Changes to a nanobody against a DUF3343 domain-containing protein

The nanobody covers a surface of its target, a DUF3343 domain-containing protein from Eubacteriales, made up of one face of a helix, the exposed edge of a strand and the loop that follows that strand. All structures and outcomes here are computed, so each comparison rests on a prediction and not on an experiment.

Target sequence: MSECYLSLVSLTYAYKAKESLRRRGISCRIVYTPEHLHTRGCGYSVAVQGDCERAARVLRQDGIKILN

Starting nanobody: DVQLVESGGGLVQPGGSLRLSCAASGFTFSSYVMGWFRQAPGKEREFIGAIDRSGDDTYYADSEQGRFTISRDNSKNTLYLQMNSLRPEDTAVYYCAKLPNRPVEVDEPSSYDYWGQGTLVTVSS

Predicted starting complex, target first:
């Protein structure tokens, strides 16, 4: 299984994203990527194992913006 | 010489509050994400939460249901943990830790490159 990274606008929204996914049975990890290694946002992502498209749909349905 | 020094631990009654401080030196404090962890006797180090470089955003472990608040004062190079509604299960050594500027998991102890010595919090009647 591969991991995908869904980038969020802030640490607060990364937490909201993790809670949104958890409610739908999707586990994930919050990952920090420093500013010099990314071009947008504050460098926070959720790393999701496997079903990346489902995770992205869940976040969009909850009104959580994904930057990538 | 990166140093992190926790203070503010002690004995408190159930339902009480404590505010922990973490004094940072030897690095540009405002440039790093910081985290709080705790370790109860016989248990692994447990993530409490993290705070972004500016102090505007926080992330808390699922187990911390709104009782703890992390803050920082970048002008004083100090990280804080406000703990409310304390319970005997909160008895542990509390650590502050520095997250490096590289891609790492925010809630993993192995992601943090420097640690304080810890401050003991005991919650008991």
């Amino acid at each position: 299984m591969s991991e995908c990274y869904l980038s969020l606008v802030s640490l607060t929204y990364a937490y909201k994203a993790k809670e949104s996914l958890r409610r739908r049975g999707i586990s994930c990890r919050i990952v920090y990527t420093p500013e010099h290694l990314h071009t947008r946002g504050c460098g926070y992502s959720v790393a999701v194992q496997g079903d990346c498209e489902r995770a992205a749909r869940v976040l969009r349905q909850d009104g959580i913006k994904i930057l990538n | 010489d990166v140093q992190l020094v926790e203070s503010g631990g002690g004995l408190v009654q159930p339902g009480g509050s404590l505010r922990l401080s973490c004094a940072a030196s030897g690095f540009t404090f405002s440039s790093y994400v910081m985290g709080w962890f705790r370790q109860a006797p016989g248990k692994e180090r447990e993530f409490i939460g993290a705070i972004d470089r500016s102090g505007d955003d926080t992330y808390y472990a699922d187990s911390e249901q709104g009782r703890f608040t992390i803050s920082r004062d970048n002008s004083k190079n100090t990280l804080y943990l406000q703990m409310n509604s304390l319970r005997p299960e909160d008895t542990a050594v509390y650590y502050c830790a520095k997250l490096p500027n590289r891609p790492v998991e925010v809630d993993e102890p192995s992601s943090y490159d420097y640690w304080g010595q810890g401050t003991l919090v005991t919650v008991s009647s």

Residues are numbered sequentially along each chain, not by an antibody scheme. In the starting complex, the binder's CDR3 pairs its backbone with target Ile30 and Tyr32 and forms salt bridges to target Lys18 and Arg29, while CDR2 lies against the helix. Every change is made in the binder, on the best design so far.

Design 1. R53K replaces a CDR2 arginine that forms a salt bridge with target Glu35. The variant is predicted to associate more readily than the starting design, and the change is carried forward. Lys53 only grazes target Tyr32, but binder Asp52 now packs against and hydrogen-bonds to target Tyr44, and binder Asp57 rests against target Thr12. The gain may come from how the whole loop settles.

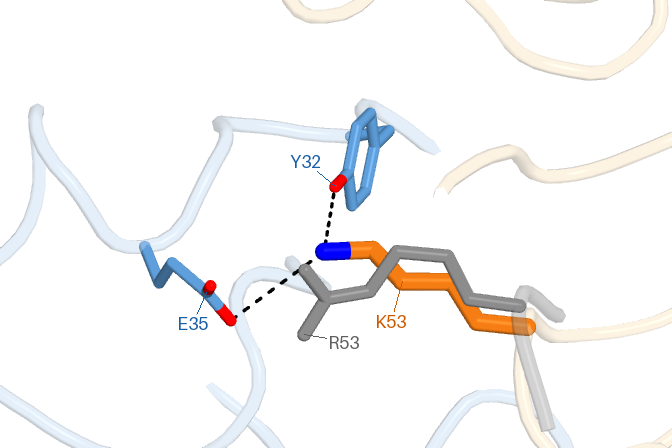
R53K beside target Tyr32 and Glu35, with the old side chain gray, the new one orange and target residues blue. Throughout, dashed lines are the polar contacts of just the one model drawn; only those that persist from model to model count as bonds in the text.

Design 2. D57N alters an aspartate that lies against target Leu11 and Thr12 and hydrogen-bonds to the latter. Were the binder to take on this change, the predicted result would be weaker binding. Asn57 keeps those contacts, but binder Asp52 loses its hold on target Tyr44. A negative charge may suit this site at the start of the target helix and help position CDR2.

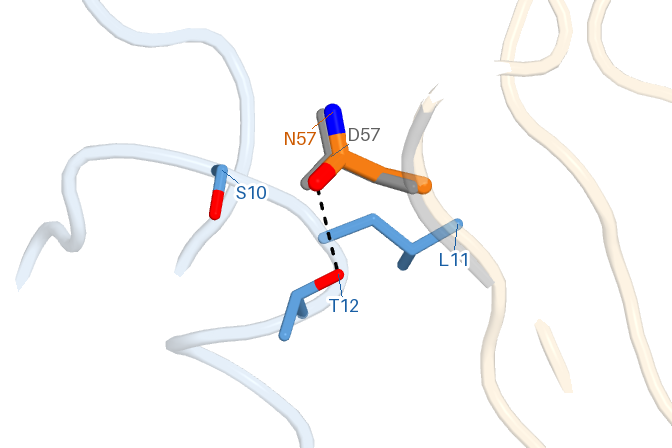
D57N beside target Ser10, Leu11 and Thr12.

Design 3. K53R+S54N restores arginine where lysine grazes target Tyr32, and replaces a serine with no stable target contact. Once both changes are in the sequence, predicted affinity is lower. Arg53 also just grazes Tyr32, without recovering its salt bridge, and Asn54 finds no lasting partner. The result agrees with design 1, although the two changes cannot be separated.

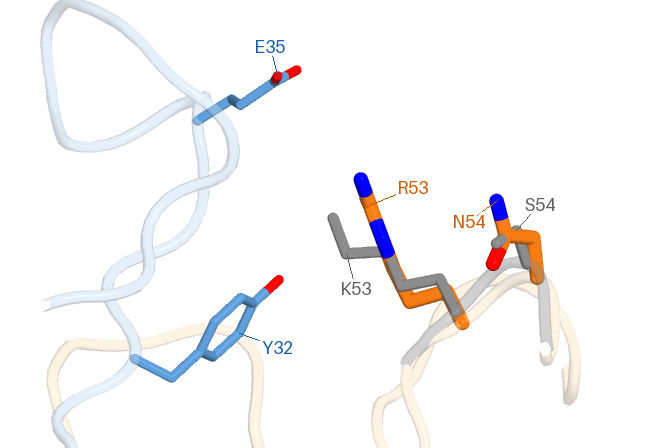
K53R+S54N with target Tyr32 and Glu35.

Design 4. D52W puts tryptophan in place of the aspartate that packs against and hydrogen-bonds to target Tyr44. This variant is predicted to associate far less readily than the best design so far. No reliable bound arrangement emerges. The indole is probably too large for the site and cannot accept a hydrogen bond as a carboxylate does.

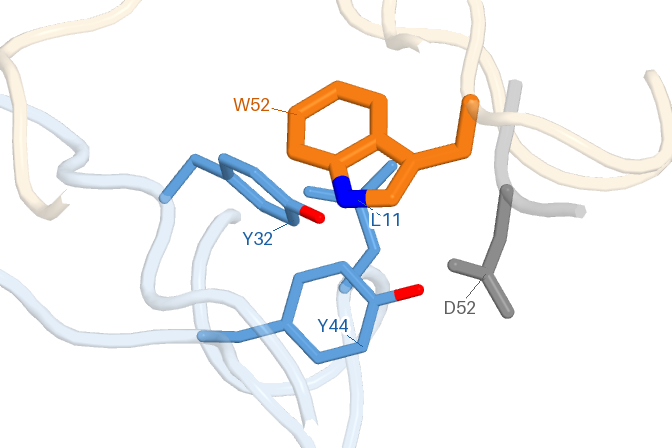
D52W with target Leu11, Tyr32 and Tyr44.

Design 5. D52T+D57S exchanges two aspartates for hydroxyl side chains, the first at target Tyr44 and the second at target Leu11 and Thr12. Were the binder to adopt both, the computed result would be a large loss of binding. Its placement on the target becomes uncertain. Small hydroxyl residues may lack the reach or charge needed, though either change could be responsible.

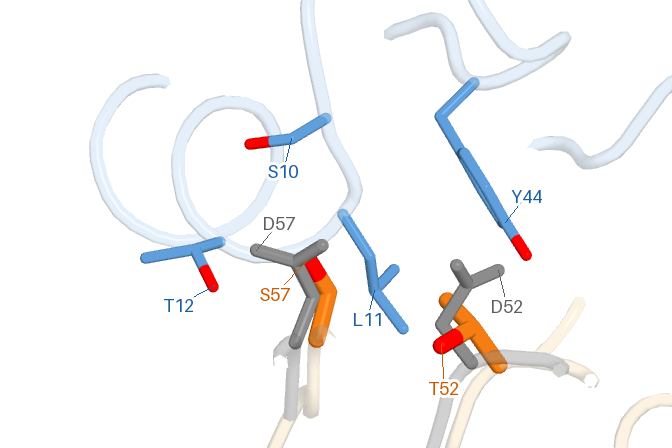
D52T+D57S with target Ser10, Leu11, Thr12 and Tyr44.

Design 6. Y59H replaces a tyrosine that lies across target Leu11, Tyr15 and Ile30 and hydrogen-bonds to target Lys18. Once histidine is in place, predicted affinity is far lower. The complex can no longer be modelled with confidence. The smaller, more polar ring probably cannot both cover this hydrophobic patch and reach the lysine.

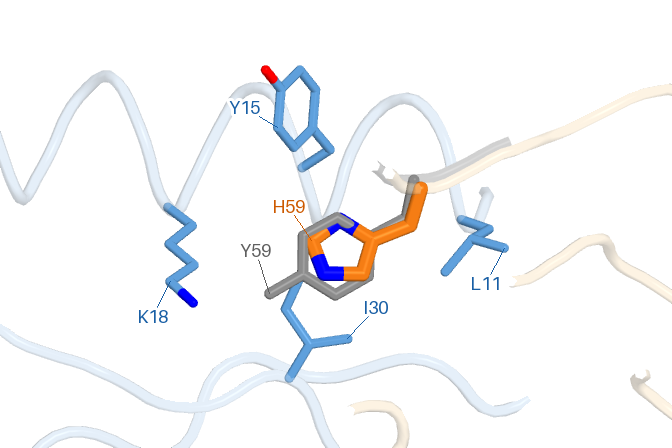
Y59H with target Leu11, Tyr15, Lys18 and Ile30.

Design 7. K53R+P103D changes the lysine that grazes target Tyr32 and a CDR3 proline that sits against target Pro34 and Leu37. The variant is expected to associate less readily than the best design so far. Arg53 only brushes Tyr32, Asp103 makes marginal contact with target Val31 and Tyr32, and binder Asp57 stops packing against target Thr12. A carboxylate probably suits the nonpolar patch poorly, but the arginine may also contribute.

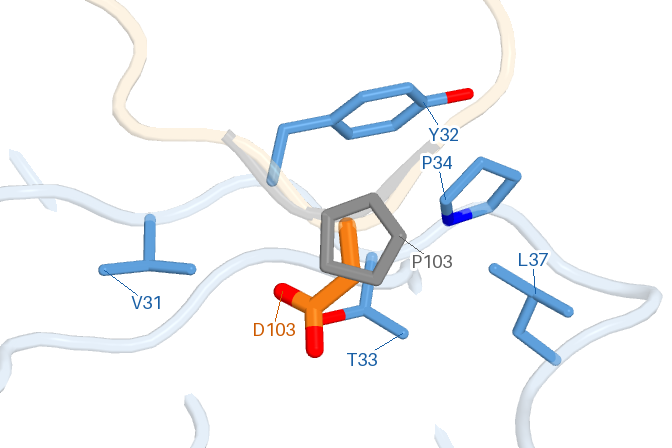
P103D with target Val31, Tyr32, Thr33, Pro34 and Leu37.

Design 8. R102K shortens a CDR3 side chain that only skims target Tyr32 and Pro34. Were the binder to carry it, the predicted result would be a loss of binding. Lys102 skims the same two residues, so the contacts do not explain the difference.

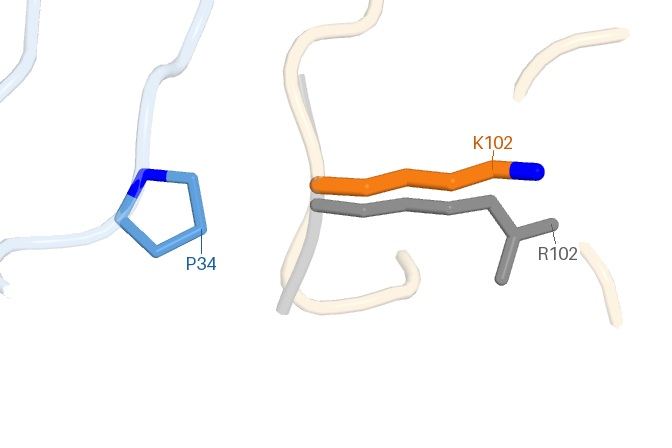
R102K beside target Pro34.

Design 9. G55S+P103I replaces a CDR2 glycine with no stable target contact and the proline against target Pro34 and Leu37. Once the pair is in the sequence, predicted affinity is higher, and both changes are carried forward. Ser55 still has no consistent partner, while Ile103 packs against target Thr33 and Leu37. Binder Asp57 trades packing against target Thr12 for Ser10 and adds hydrogen bonds to the backbone of target Leu11 and Thr12. Isoleucine may fit the nonpolar patch and serine may steady CDR2, but neither is tested alone.

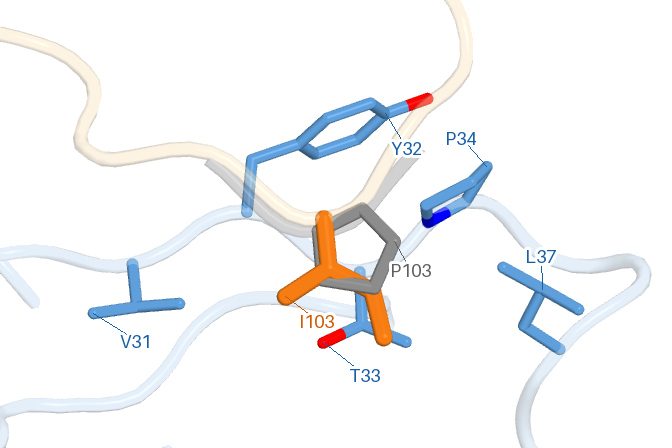
P103I with target Val31, Tyr32, Thr33, Pro34 and Leu37.

Design 10. I51A trims a CDR2 isoleucine that makes only slight contact with target Leu11. The variant is predicted to associate less readily than the best design so far, now design 9. Ala51 makes the same slight contact, so the interface offers no explanation. The larger side chain may support CDR2 from within the nanobody.

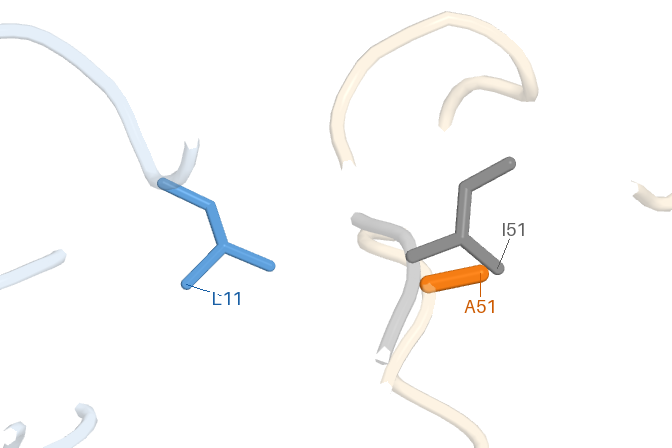
I51A beside target Leu11.

Design 11. V104I adds one carbon to a CDR3 residue whose backbone hydrogen-bonds to that of target Tyr32. Were the binder to take this on, the modelled result would be a large loss of binding. The backbone of Ile104 pairs with target Ile30 instead, two residues along the strand. This shift suggests that the original pairing leaves little room for a larger side chain.

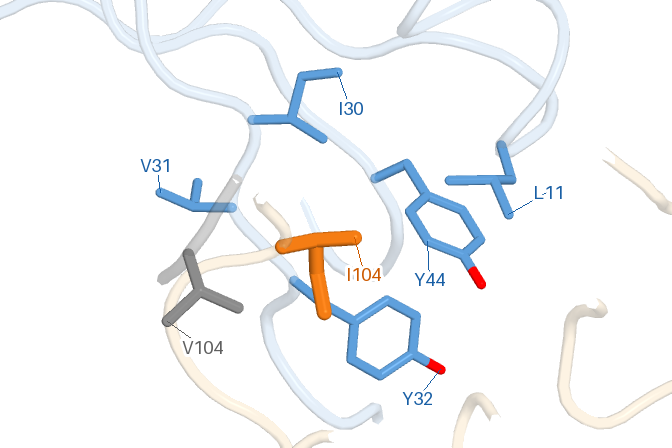
V104I with target Leu11, Ile30, Val31, Tyr32 and Tyr44, the previous binder overlaid on the new pose.

Design 12. R102K is now made on design 9, where the arginine again skims target Tyr32 and Pro34. Once lysine is in the sequence, predicted affinity is about the same, and the change is not kept. The light contacts persist. Together with design 8, this suggests that the effect depends on the surrounding sequence, with no advantage for lysine in either setting.

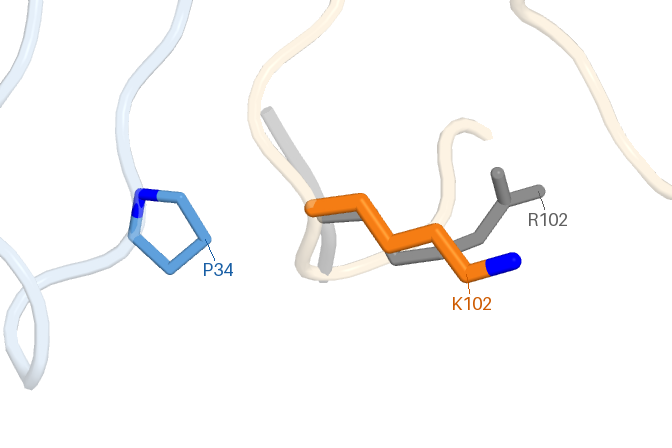
R102K with target Pro34.

Design 13. V106Y replaces a CDR3 valine that packs against target Ile30 and Tyr32 and shares a backbone hydrogen bond with Ile30. The variant is computed to associate far less readily than the best design so far. It has no dependable placement on the target. A tyrosine ring probably overfills the space and disrupts the strand pairing.

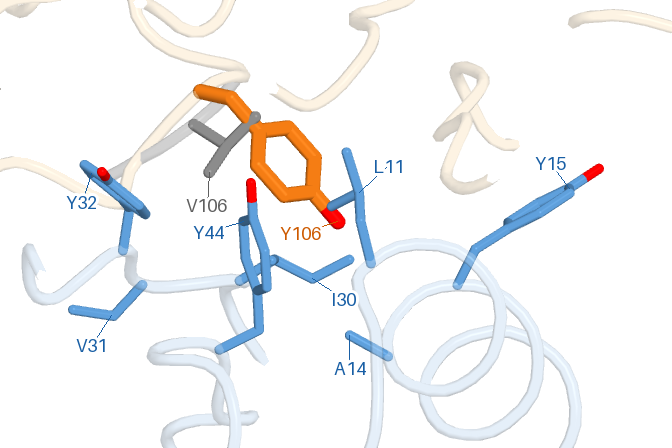
V106Y overlaid on the earlier design's pose, with target Leu11, Ala14, Tyr15, Ile30, Val31, Tyr32 and Tyr44.

Design 14. D52M puts methionine in place of the aspartate that contacts and hydrogen-bonds to target Tyr44. Were the binder to adopt it, the predicted result would be much weaker binding. The bound arrangement is left uncertain. Methionine is more flexible than the tryptophan of design 4, which suggests that losing the carboxylate matters as well as adding bulk.

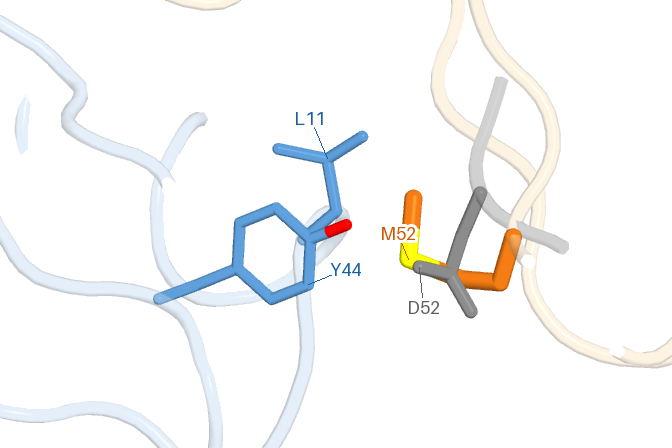
D52M with target Leu11 and Tyr44.

Design 15. V33Y+L99V enlarges a CDR1 residue and shortens a CDR3 residue, both of which rest against target Tyr32. Once the two are in the sequence, predicted affinity is far lower. No well-defined complex results. Binder Tyr33 may crowd the target ring, or Val99 may fall short of it, and this design cannot distinguish the two effects.

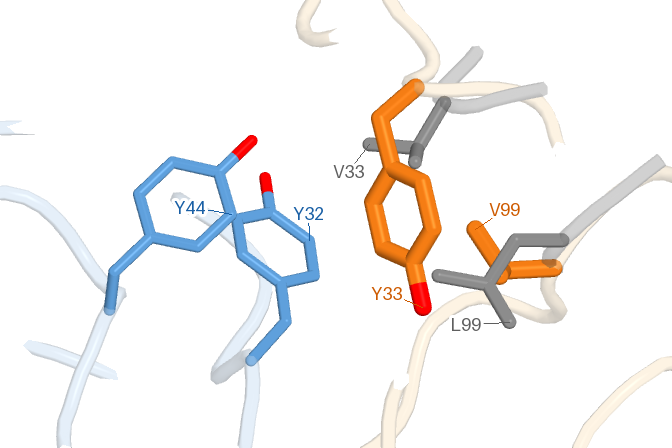
V33Y+L99V with target Tyr32 and Tyr44.

Design 16. D57V removes an aspartate that packs against target Ser10 and Leu11 and hydrogen-bonds to the Leu11 and Thr12 backbone and the Thr12 side chain. The variant is predicted to associate less readily than the best design so far. Val57 merely brushes Thr12, and binder Tyr59 loses its hydrogen bond to target Lys18. Valine's side chain cannot form hydrogen bonds, which probably loosens CDR2 along the helix.

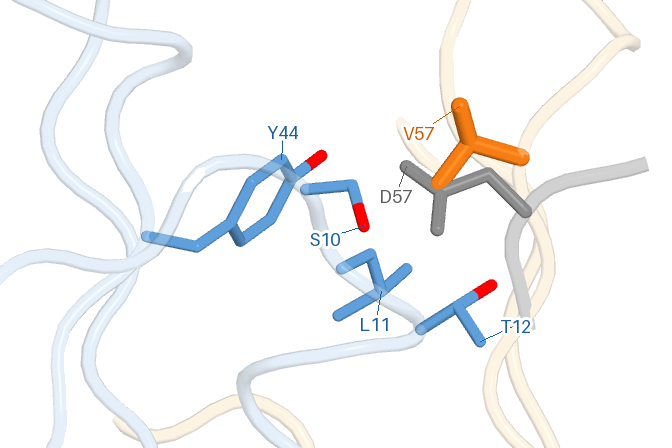
D57V with target Ser10, Leu11, Thr12 and Tyr44.

Design 17. D52K reverses the charge of the residue that packs against and hydrogen-bonds to target Tyr44. Were the binder to carry lysine here, the expected result would be a large loss of binding. The binder cannot be placed reliably. As with the other replacements at this position, the likely cause is the loss of a short hydrogen-bond acceptor that fits beside Tyr44.

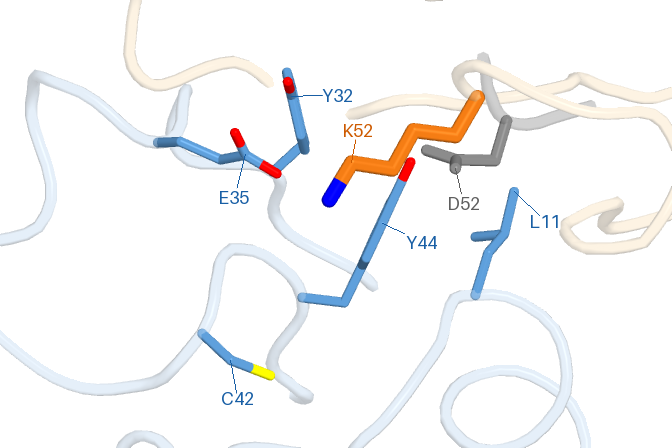
D52K with target Leu11, Tyr32, Glu35, Cys42 and Tyr44.

Design 18. V33P introduces proline where a CDR1 valine rests against target Tyr32. Once it is in the sequence, predicted affinity is higher, and the change is carried forward. Pro33 keeps the contact, and binder Val104 now packs against the same ring. Binder Asn101 gives up a hydrogen bond to target Tyr32 and contact with target Pro34, and hydrogen-bonds to target His36 instead. The compact, rigid proline may let CDR3 close more snugly around Tyr32.

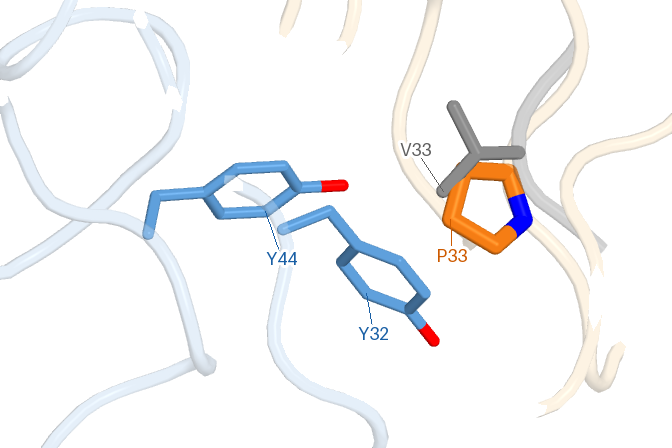
V33P with target Tyr32 and Tyr44.

Design 19. V106Y is now made on design 18, where the valine packs against target Ile30, Tyr32 and Tyr44 and retains its backbone bond to Ile30. The variant is predicted to associate far less readily than the best design so far. As in design 13, no reliable complex emerges, consistent with a site too tight for tyrosine.

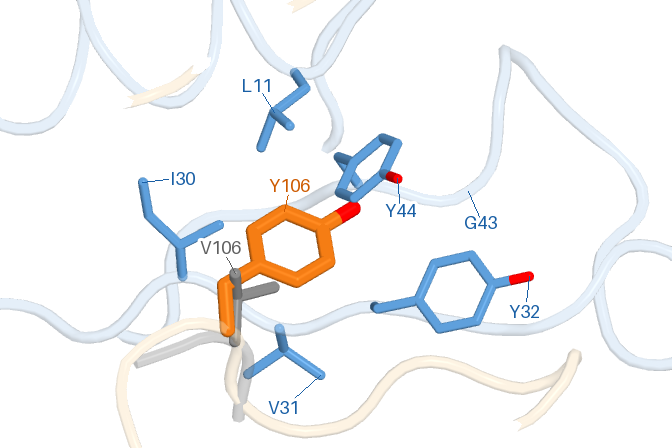
V106Y overlaid on the earlier design's pose, with target Leu11, Ile30, Val31, Tyr32, Gly43 and Tyr44.

The best design overall is design 18, which carries V33P+R53K+G55S+P103I. It is predicted to bind far better than the starting nanobody, and its interface is modelled with confidence.

Final nanobody: DVQLVESGGGLVQPGGSLRLSCAASGFTFSSYPMGWFRQAPGKEREFIGAIDKSSDDTYYADSEQGRFTISRDNSKNTLYLQMNSLRPEDTAVYYCAKLPNRIVEVDEPSSYDYWGQGTLVTVSS

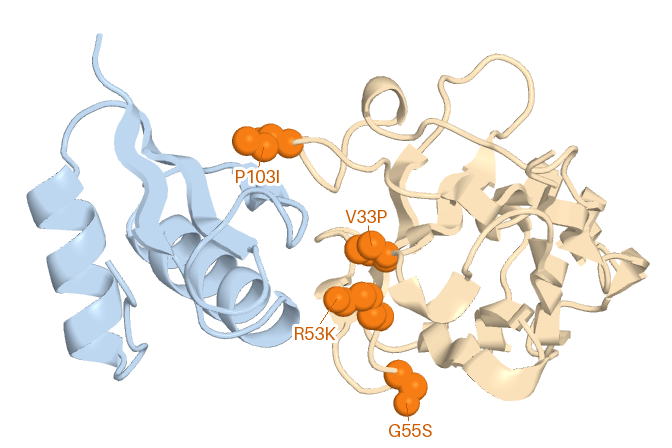
The final complex, with the target pale blue, the binder pale orange and the side chains that differ from the start as orange spheres.

Along the target's strand, the predictions favor backbone pairing with Ile30 and Tyr32, supported by compact hydrophobic side chains. Binder Val104 and Val106 make the pairing and join Pro33 and Leu99 around the ring of target Tyr32. A nonpolar residue at binder position 103 appears to suit target Leu37, although isoleucine there is tested only together with Ser55.

Near the helix, the predictions favor two aspartates and a tyrosine in CDR2. Binder Asp52 hydrogen-bonds to target Tyr44, binder Asp57 caps the start of the helix at target Leu11 and Thr12, and binder Tyr59 covers the patch formed by target Leu11, Tyr15 and Ile30. Salt bridges border these contacts in the final model, joining binder Lys53, Glu105 and Asp107 to target Glu35, Arg29 and Lys18, respectively. Of these three binder positions only 53 is varied, and lysine is preferred to arginine.

The predictions weigh most heavily against replacing binder Asp52 or Tyr59, enlarging Val104 or Val106, and combining Tyr33 with Val99. They also disfavor neutralizing binder Asp57 or trimming Ile51, and give no reason to replace Arg102. Chemical similarity is a poor guide on this surface, where even valine to isoleucine can shift the modelled strand pairing.